The surface this binder covers, on a HicB-like antitoxin from Eubacteriales, combines a short β-strand, the loop leading into it and a neighbouring helix. Nonpolar side chains fill its middle, and charged ones line its rim. The binder is a 92-residue miniprotein.

Target: MSLKEYMELPYSMSIIPDTVEGGFTVIFPELPGCMTCGDTIEEAVEMAMDAKKCWLEDAIEMGKKIPLP

Starting binder: MKLRARGRRRNKADVEVDGDVVTFLLYLEDETVRVEVPVEDLEEVMRNPGEIVEIRGKDRTIVSLYYDEDGEVVVVISVKKKFRIFTFREEN

In silico complex, binder last:
């Protein structure tokens, strides 16, 4: 399965307000360690979509098992 | 404990073990990030595969540390709108 095909899969996204530092943390719970944060929901989600791409690219390159949603 | 970074073309890293501290050196394009973890804490991470330890730093920096099912120590960093993954394996 290619990167493009993985990017089209419906991985869950959790958006969590950070009550200590402010802003938002975005996590893809099915992709271990794939999380980012930003000052606004829009920024944090934008960064999270880039992180998802990087996570999947790395897993494909390194021959790692990729969880399916 | 002996650790070695798994080679990647883009995501280069080194790791040093100095007594009771492990230092991950993560080479980003415009900076090097040093992540220091007590050996005891890393051993606990390795005893609990899949359990993620978060380390939060300045400027929205998040470091996620875990031991995966392939037996590799994974260090994920989110910093200054960059996201990178590094892996390390224990040597005999």
């Amino acid at each position: 399965m290619s990167l493009k095909e993985y990017m089209e899969l419906p991985y869950s996204m959790s958006i969590i307000p950070d009550t200590v530092e402010g802003g938002f943390t975005v996590i893809f719970p099915e992709l271990p360690g794939c999380m980012t944060c930003g000052d606004t929901i829009e920024e944090a989600v934008e960064m999270a979509m880039d992180a998802k791409k990087c996570w999947l690219e790395d897993a494909i390159e390194m021959g790692k098992k990729i969880p399916l949603p | 404990m002996k650790l070695r970074a798994r080679g990647r073309r883009r995501n280069k890293a080194d790791v040093e073990v100095d007594g009771d501290v492990v230092t991950f050196l993560l080479y980003l394009e415009d900076e090097t990030v040093r992540v220091e973890v007590p050996v005891e804490d890393l051993e606990e991470v390795m005893r609990n595969p899949g359990e993620i330890v978060e380390i939060r730093g300045k400027d929205r920096t998040i470091v996620s540390l875990y031991y995966d099912e392939d037996g590799e120590v994974v260090v994920v960093i989110s910093v200054k709108k960059k996201f990178r993954i590094f892996t390390f394996r224990e040597e005999n």

The structures are computer models, and every verdict on binding is drawn from them rather than from experiment. Each variant is built on, and compared with, the best design so far, called the reference. Mutated residues always belong to the binder, and the partners they touch to the target.

## Variant 1

R60 hydrogen-bonds to the G22 backbone, lies against C37 and pairs with D39. I62 covers M35, T36 and C37, E72 pairs with K64, and R9 grazes E61. What follows from R9→Q, R60→I, I62→L and E72→P?

The variant ranks far worse, with no reliable placement on the target. Isoleucine cannot make the arginine's polar bonds, and proline may disrupt its strand; either could be responsible.

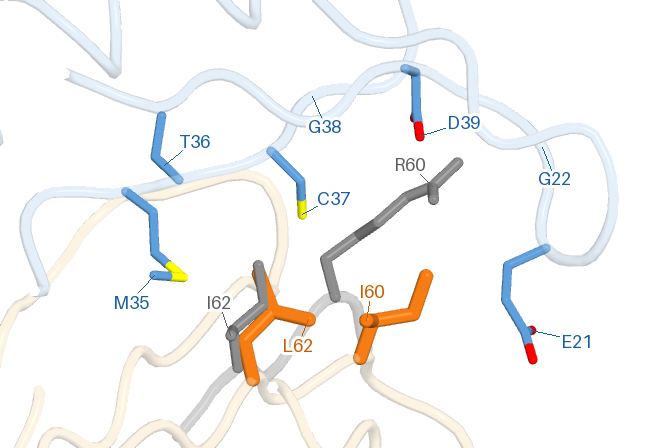
R60→I and I62→L near target G22, M35, C37 and D39, with old side chains gray, new ones orange and target residues blue. These views use one predicted model apiece and draw its polar contacts as dashes; the description keeps to bonds found in a majority of the models.

## Variant 2

R8 forms a salt bridge with D58 and touches M62, while F83 sits against C34, A51 and W55. How do R8→Q and F83→M fare?

The prediction is essentially level. Q8 hydrogen-bonds to D58, and M83 keeps the ring's partners while adding C54. A long, flexible nonpolar chain seems able to fill the same space.

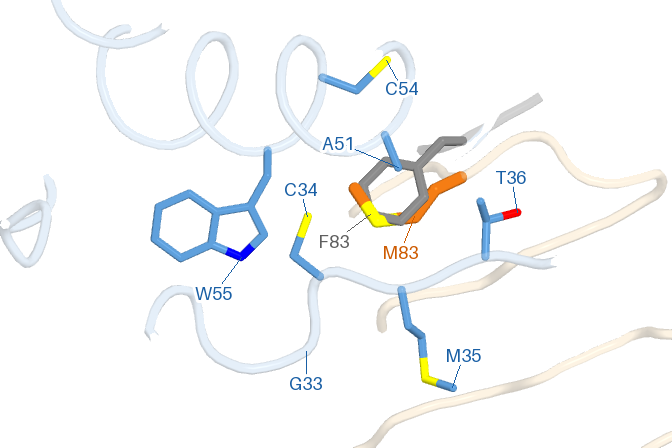
F83→M beside target C34, A51, C54 and W55.

## Variant 3

G7 brushes M62, R8 and E72 pair with D58 and K64, and F83 covers the W55 patch. What do G7→I, R8→D, E72→R and F83→Q do?

The predicted effect is strongly negative, and the complex is too uncertain to read. Both charge reversals could turn attraction into repulsion, while glutamine probably suits the nonpolar patch poorly.

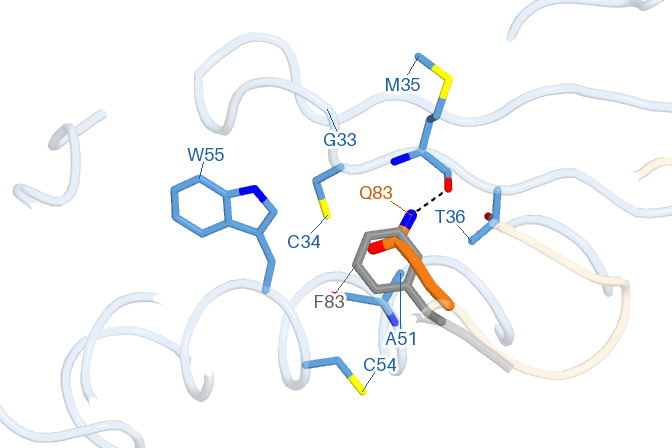
F83→Q beside target C34, A51 and W55.

## Variant 4

R6 touches M62 and hydrogen-bonds to its backbone, close to the like-charged K64. E54 touches M35, and R56 bonds with D18 and T25. Where do R6→L, E54→D and R56→Y lead?

The variant comes out behind in the prediction. L6 only skims M62, and D54 and Y56 find no lasting partners. Losing contacts at both ends of the site probably outweighs new ones elsewhere.

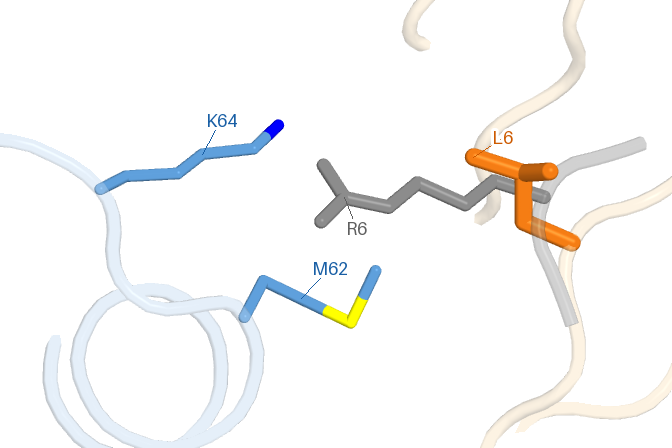
R6→L near target M62 and K64.

## Variant 5

I62 lies along the target strand, Y66 touches P32 and hydrogen-bonds to its backbone, and F83 meets C34, A51 and W55. What comes of I62→L, Y66→Q and F83→V?

This is a poorer predicted binder. L62 loses C37, Q66 loses the hydrogen bond, and V83 no longer reaches C34. Thinner packing in the centre is a plausible cause.

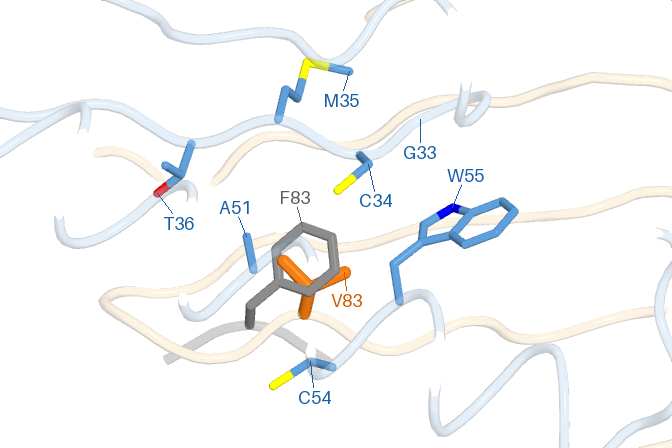
F83→V beside target C34, A51 and W55.

## Variant 6

R8 pairs with D58, I52 touches P32, R56 bonds with D18 and T25, and E69 grazes K65. What happens with R8→Y, I52→M, R56→H and E69→V?

The variant falls far behind in the prediction, without a dependable docked structure. Replacing both arginines removes their salt bridges, which may contribute, but no single mutation can be blamed.

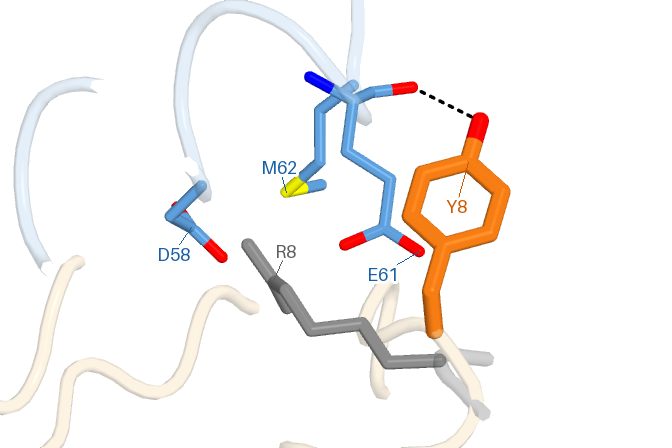
R8→Y near target D58, E61 and M62.

## Variant 7

R8 pairs with D58, S64 brushes G33 and M35, and D68 and E72 both pair with the target's K64. How does the design take R8→E, S64→D, D68→M and E72→K?

It ranks much worse, and its position on the target is unresolved. The target's lysine loses acidic partners and D58 would face another acid, so mismatched charge is a likely factor.

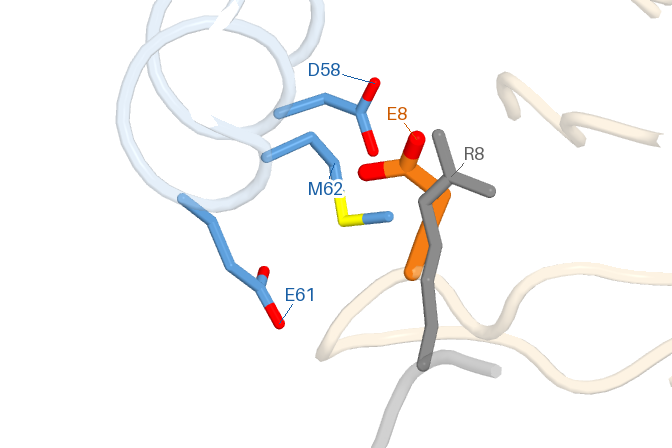
R8→E near target D58, E61 and M62, with the variant laid onto the earlier design's pose.

## Variant 8

R56 bonds with D18 and T25, and S78 sits against T36. What is the effect of R56→Q and S78→N?

The predicted effect is large and negative. Q56 holds no steady contact, and N78 only grazes M35 and T36. Glutamine lacks arginine's reach and charge, and asparagine may fit poorly where the small serine sat.

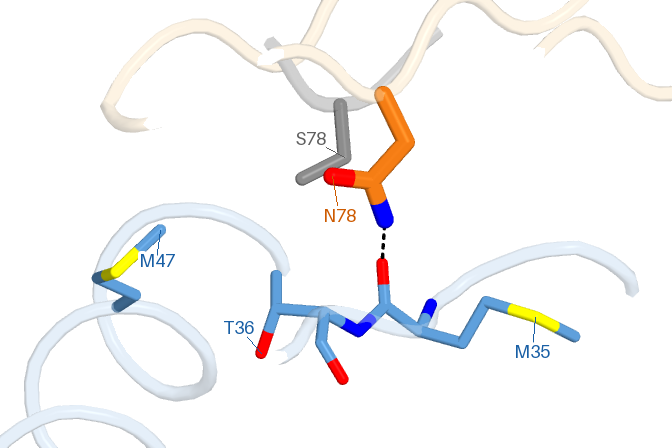
S78→N beside target M35 and T36.

## Variant 9

R60 engages G22, C37 and D39, E69 brushes K65, and I85 rests against W55 and D58. Where do R60→I, E69→A and I85→V rank?

They rank far worse, with no trustworthy complex. R60→I is shared with variant 1, which casts suspicion on the loss of that arginine's polar bonds without isolating it.

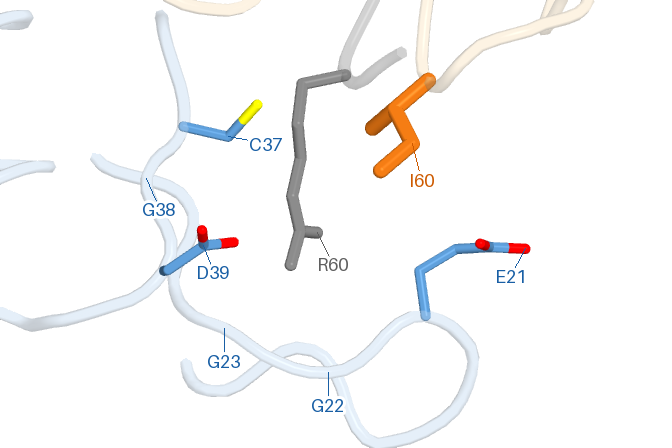
R60→I near target G22, C37 and D39.

## Variant 10

R6 and R8 touch M62, R8 also pairs with D58, R9 grazes E61, and V76 lies over G33. What do R6→Y, R8→I, R9→D and V76→F bring?

The ranking hardly moves. Y6 and I8 still touch M62, while D9 has no steady partner. F76 reaches C34, A51 and W55, but the binder's F83 loses C34 and W55. The rings appear to compete for one patch.

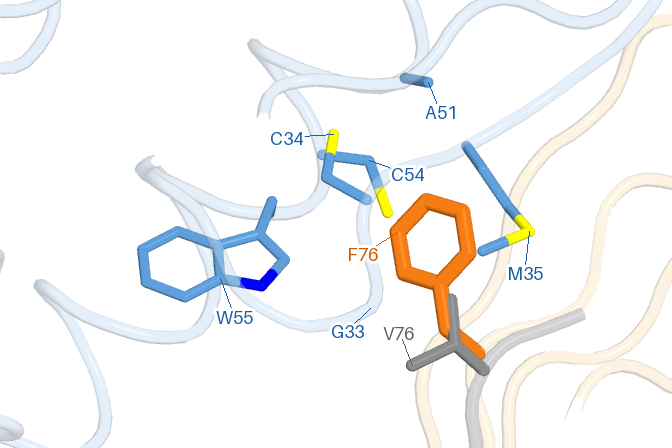
V76→F beside target G33, C34, A51 and W55.

## Variant 11

S64 makes only glancing contact with G33 and M35, and I85 meets W55 and D58. What results from S64→T and I85→V?

The variant comes out ahead in the prediction and becomes the reference, carrying both mutations forward. T64 settles against G33 and M35, and V85 keeps isoleucine's partners, although the binder's R8 lets go of D58 and M62. Threonine's extra methyl plausibly fills a gap, and its branching suits a strand, but the two mutations share the credit.

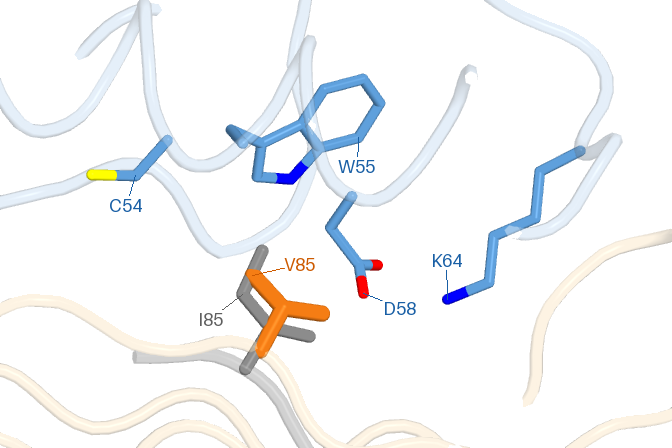
I85→V beside target W55 and D58.

## Variant 12

R6 holds M62, R60 engages G22, C37 and D39, and F83 and V85 flank W55. What about R6→Q, R60→W, F83→K and V85→T?

The result is a far poorer predicted binder, with no convincing docking. The swaps put polar groups against a nonpolar patch and a bulky ring in place of a salt bridge, and both probably cost something.

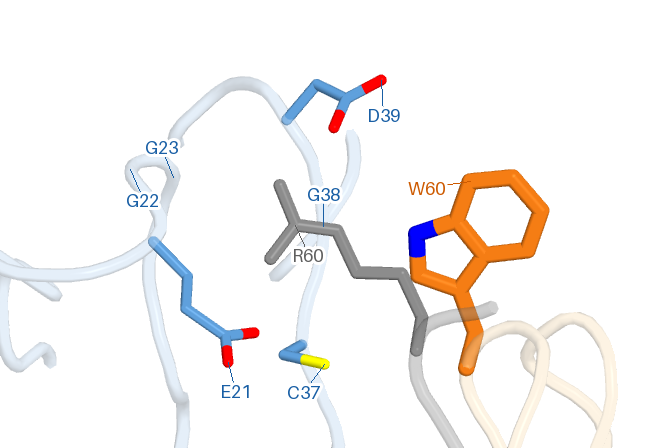
R60→W near target G22, C37 and D39, with the variant laid onto the earlier design's pose.

## Variant 13

R8 now just brushes E61, while F83 still meets C34, A51 and W55. How do R8→G and F83→Y compare?

They come out far behind in the prediction. G8 makes only faint contacts. Y83 hydrogen-bonds to the G33 backbone and touches T36, A51, C54 and W55, but binder T64 loses M35 and V76 loses G33. Accommodating the hydroxyl may disturb nearby packing, though glycine could also loosen its loop.

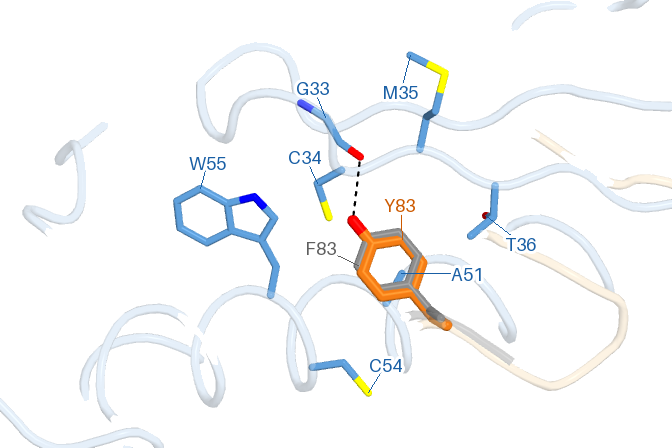
F83→Y beside target G33, T36, A51 and W55.

## Variant 14

R6 holds M62, R60 engages G22, C37 and D39, K81 grazes M47, and F83 meets C34, A51 and W55. What follows from R6→E, R60→K, K81→G and F83→I?

The ranking is much worse. K60 preserves arginine's contacts and G81 stays peripheral, but E6 nearly leaves M62 and I83 touches C54 instead of W55. Those losses are the likelier explanation.

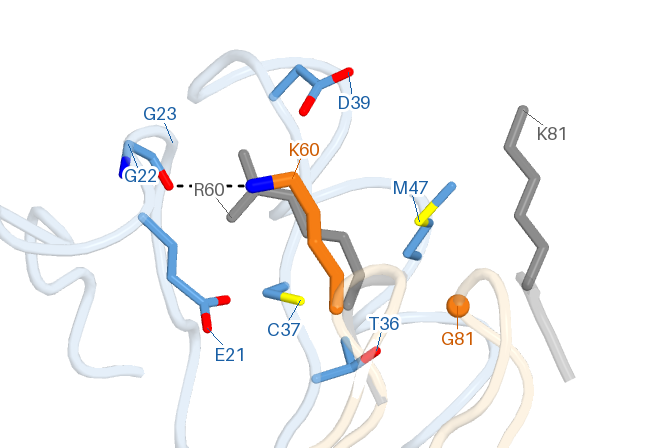
R60→K and K81→G near target G22, C37, D39 and M47.

## Variant 15

R8, E72 and K81 lightly touch E61, K64 and M47 respectively, and R10 has no steady partner. What do R8→P, R10→K, E72→D and K81→G do?

The predicted effect is positive, and all four enter the new reference. P8 nestles against E61 and M62, and D72 forms a salt bridge with the target's K64, as does the binder's D68. K10 and G81 contribute little contact. Proline may steady the loop while the acids secure the lysine.

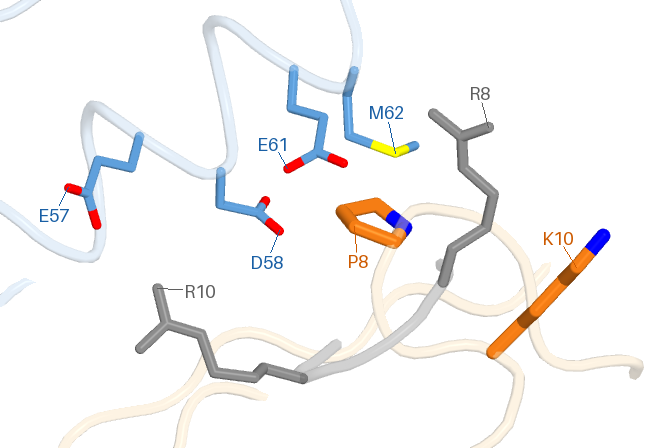
R8→P and R10→K near target D58, E61 and M62.

## Variant 16

V76 lies over G33, while V39 and K82 have no lasting target contact. How do V39→L, V76→N and K82→E fare?

This is a better predicted binder, and the reference takes all three. N76 still lies over G33, and L39 and E82 gain no partners. The binder's D70 picks up K64, while its Y66 loses the hydrogen bond to P32. These contacts do not clearly explain the gain.

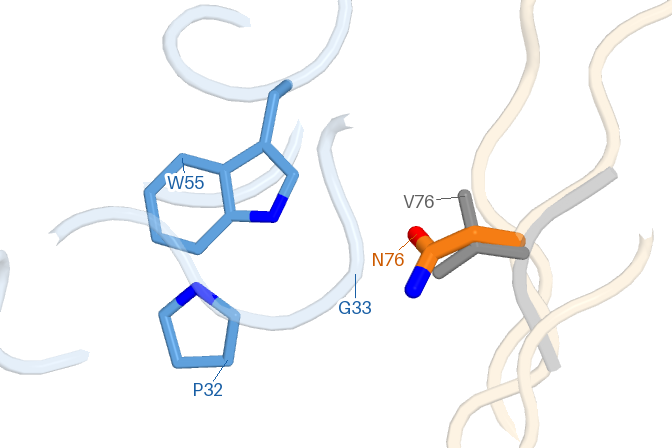
V76→N near target P32, G33 and W55.

## The design and its target

Variant 16 is the best overall, ranking far better than the start, with a confidently modelled interface.

Final binder: MKLRARGPRKNKADVEVDGDVVTFLLYLEDETVRVEVPLEDLEEVMRNPGEIVEIRGKDRTIVTLYYDEDGDVVVNISVKGEFRVFTFREEN

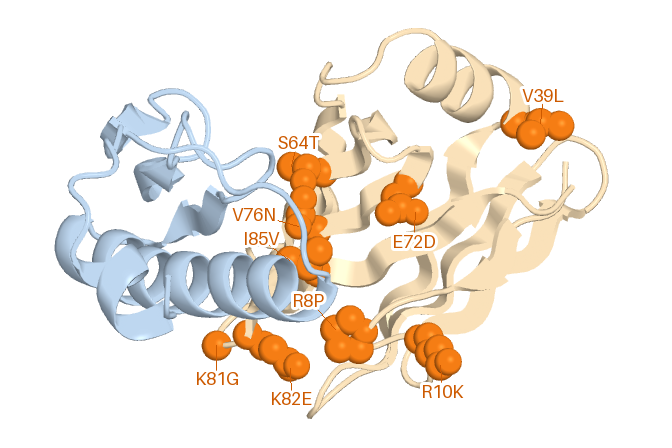
The final complex, with the target pale blue, the binder pale orange and side chains that differ from the start as orange spheres.

Since mutations always come in groups, preferences at single positions are inferences. In the centre, the predictions favor binder F83 against target C34, A51 and W55, with methionine tolerated, and a branched nonpolar residue at 85. Along the target's G33 to C37, they favor binder I62, T64 and a small S78. Position 76 accepts several side chains, though a ring there adds no net benefit.

At one rim, they favor binder R56 by target T25 and R60 by G22 and D39. At the other, they favor acids at binder 68, 70 and 72 around target K64, with R6 and P8 against M62.

The changes to avoid, judging by the variants that rank worse, are polar or shorter side chains at binder 83, uncharged replacements at 56 or 60, acids at 8 and positive charge at 72.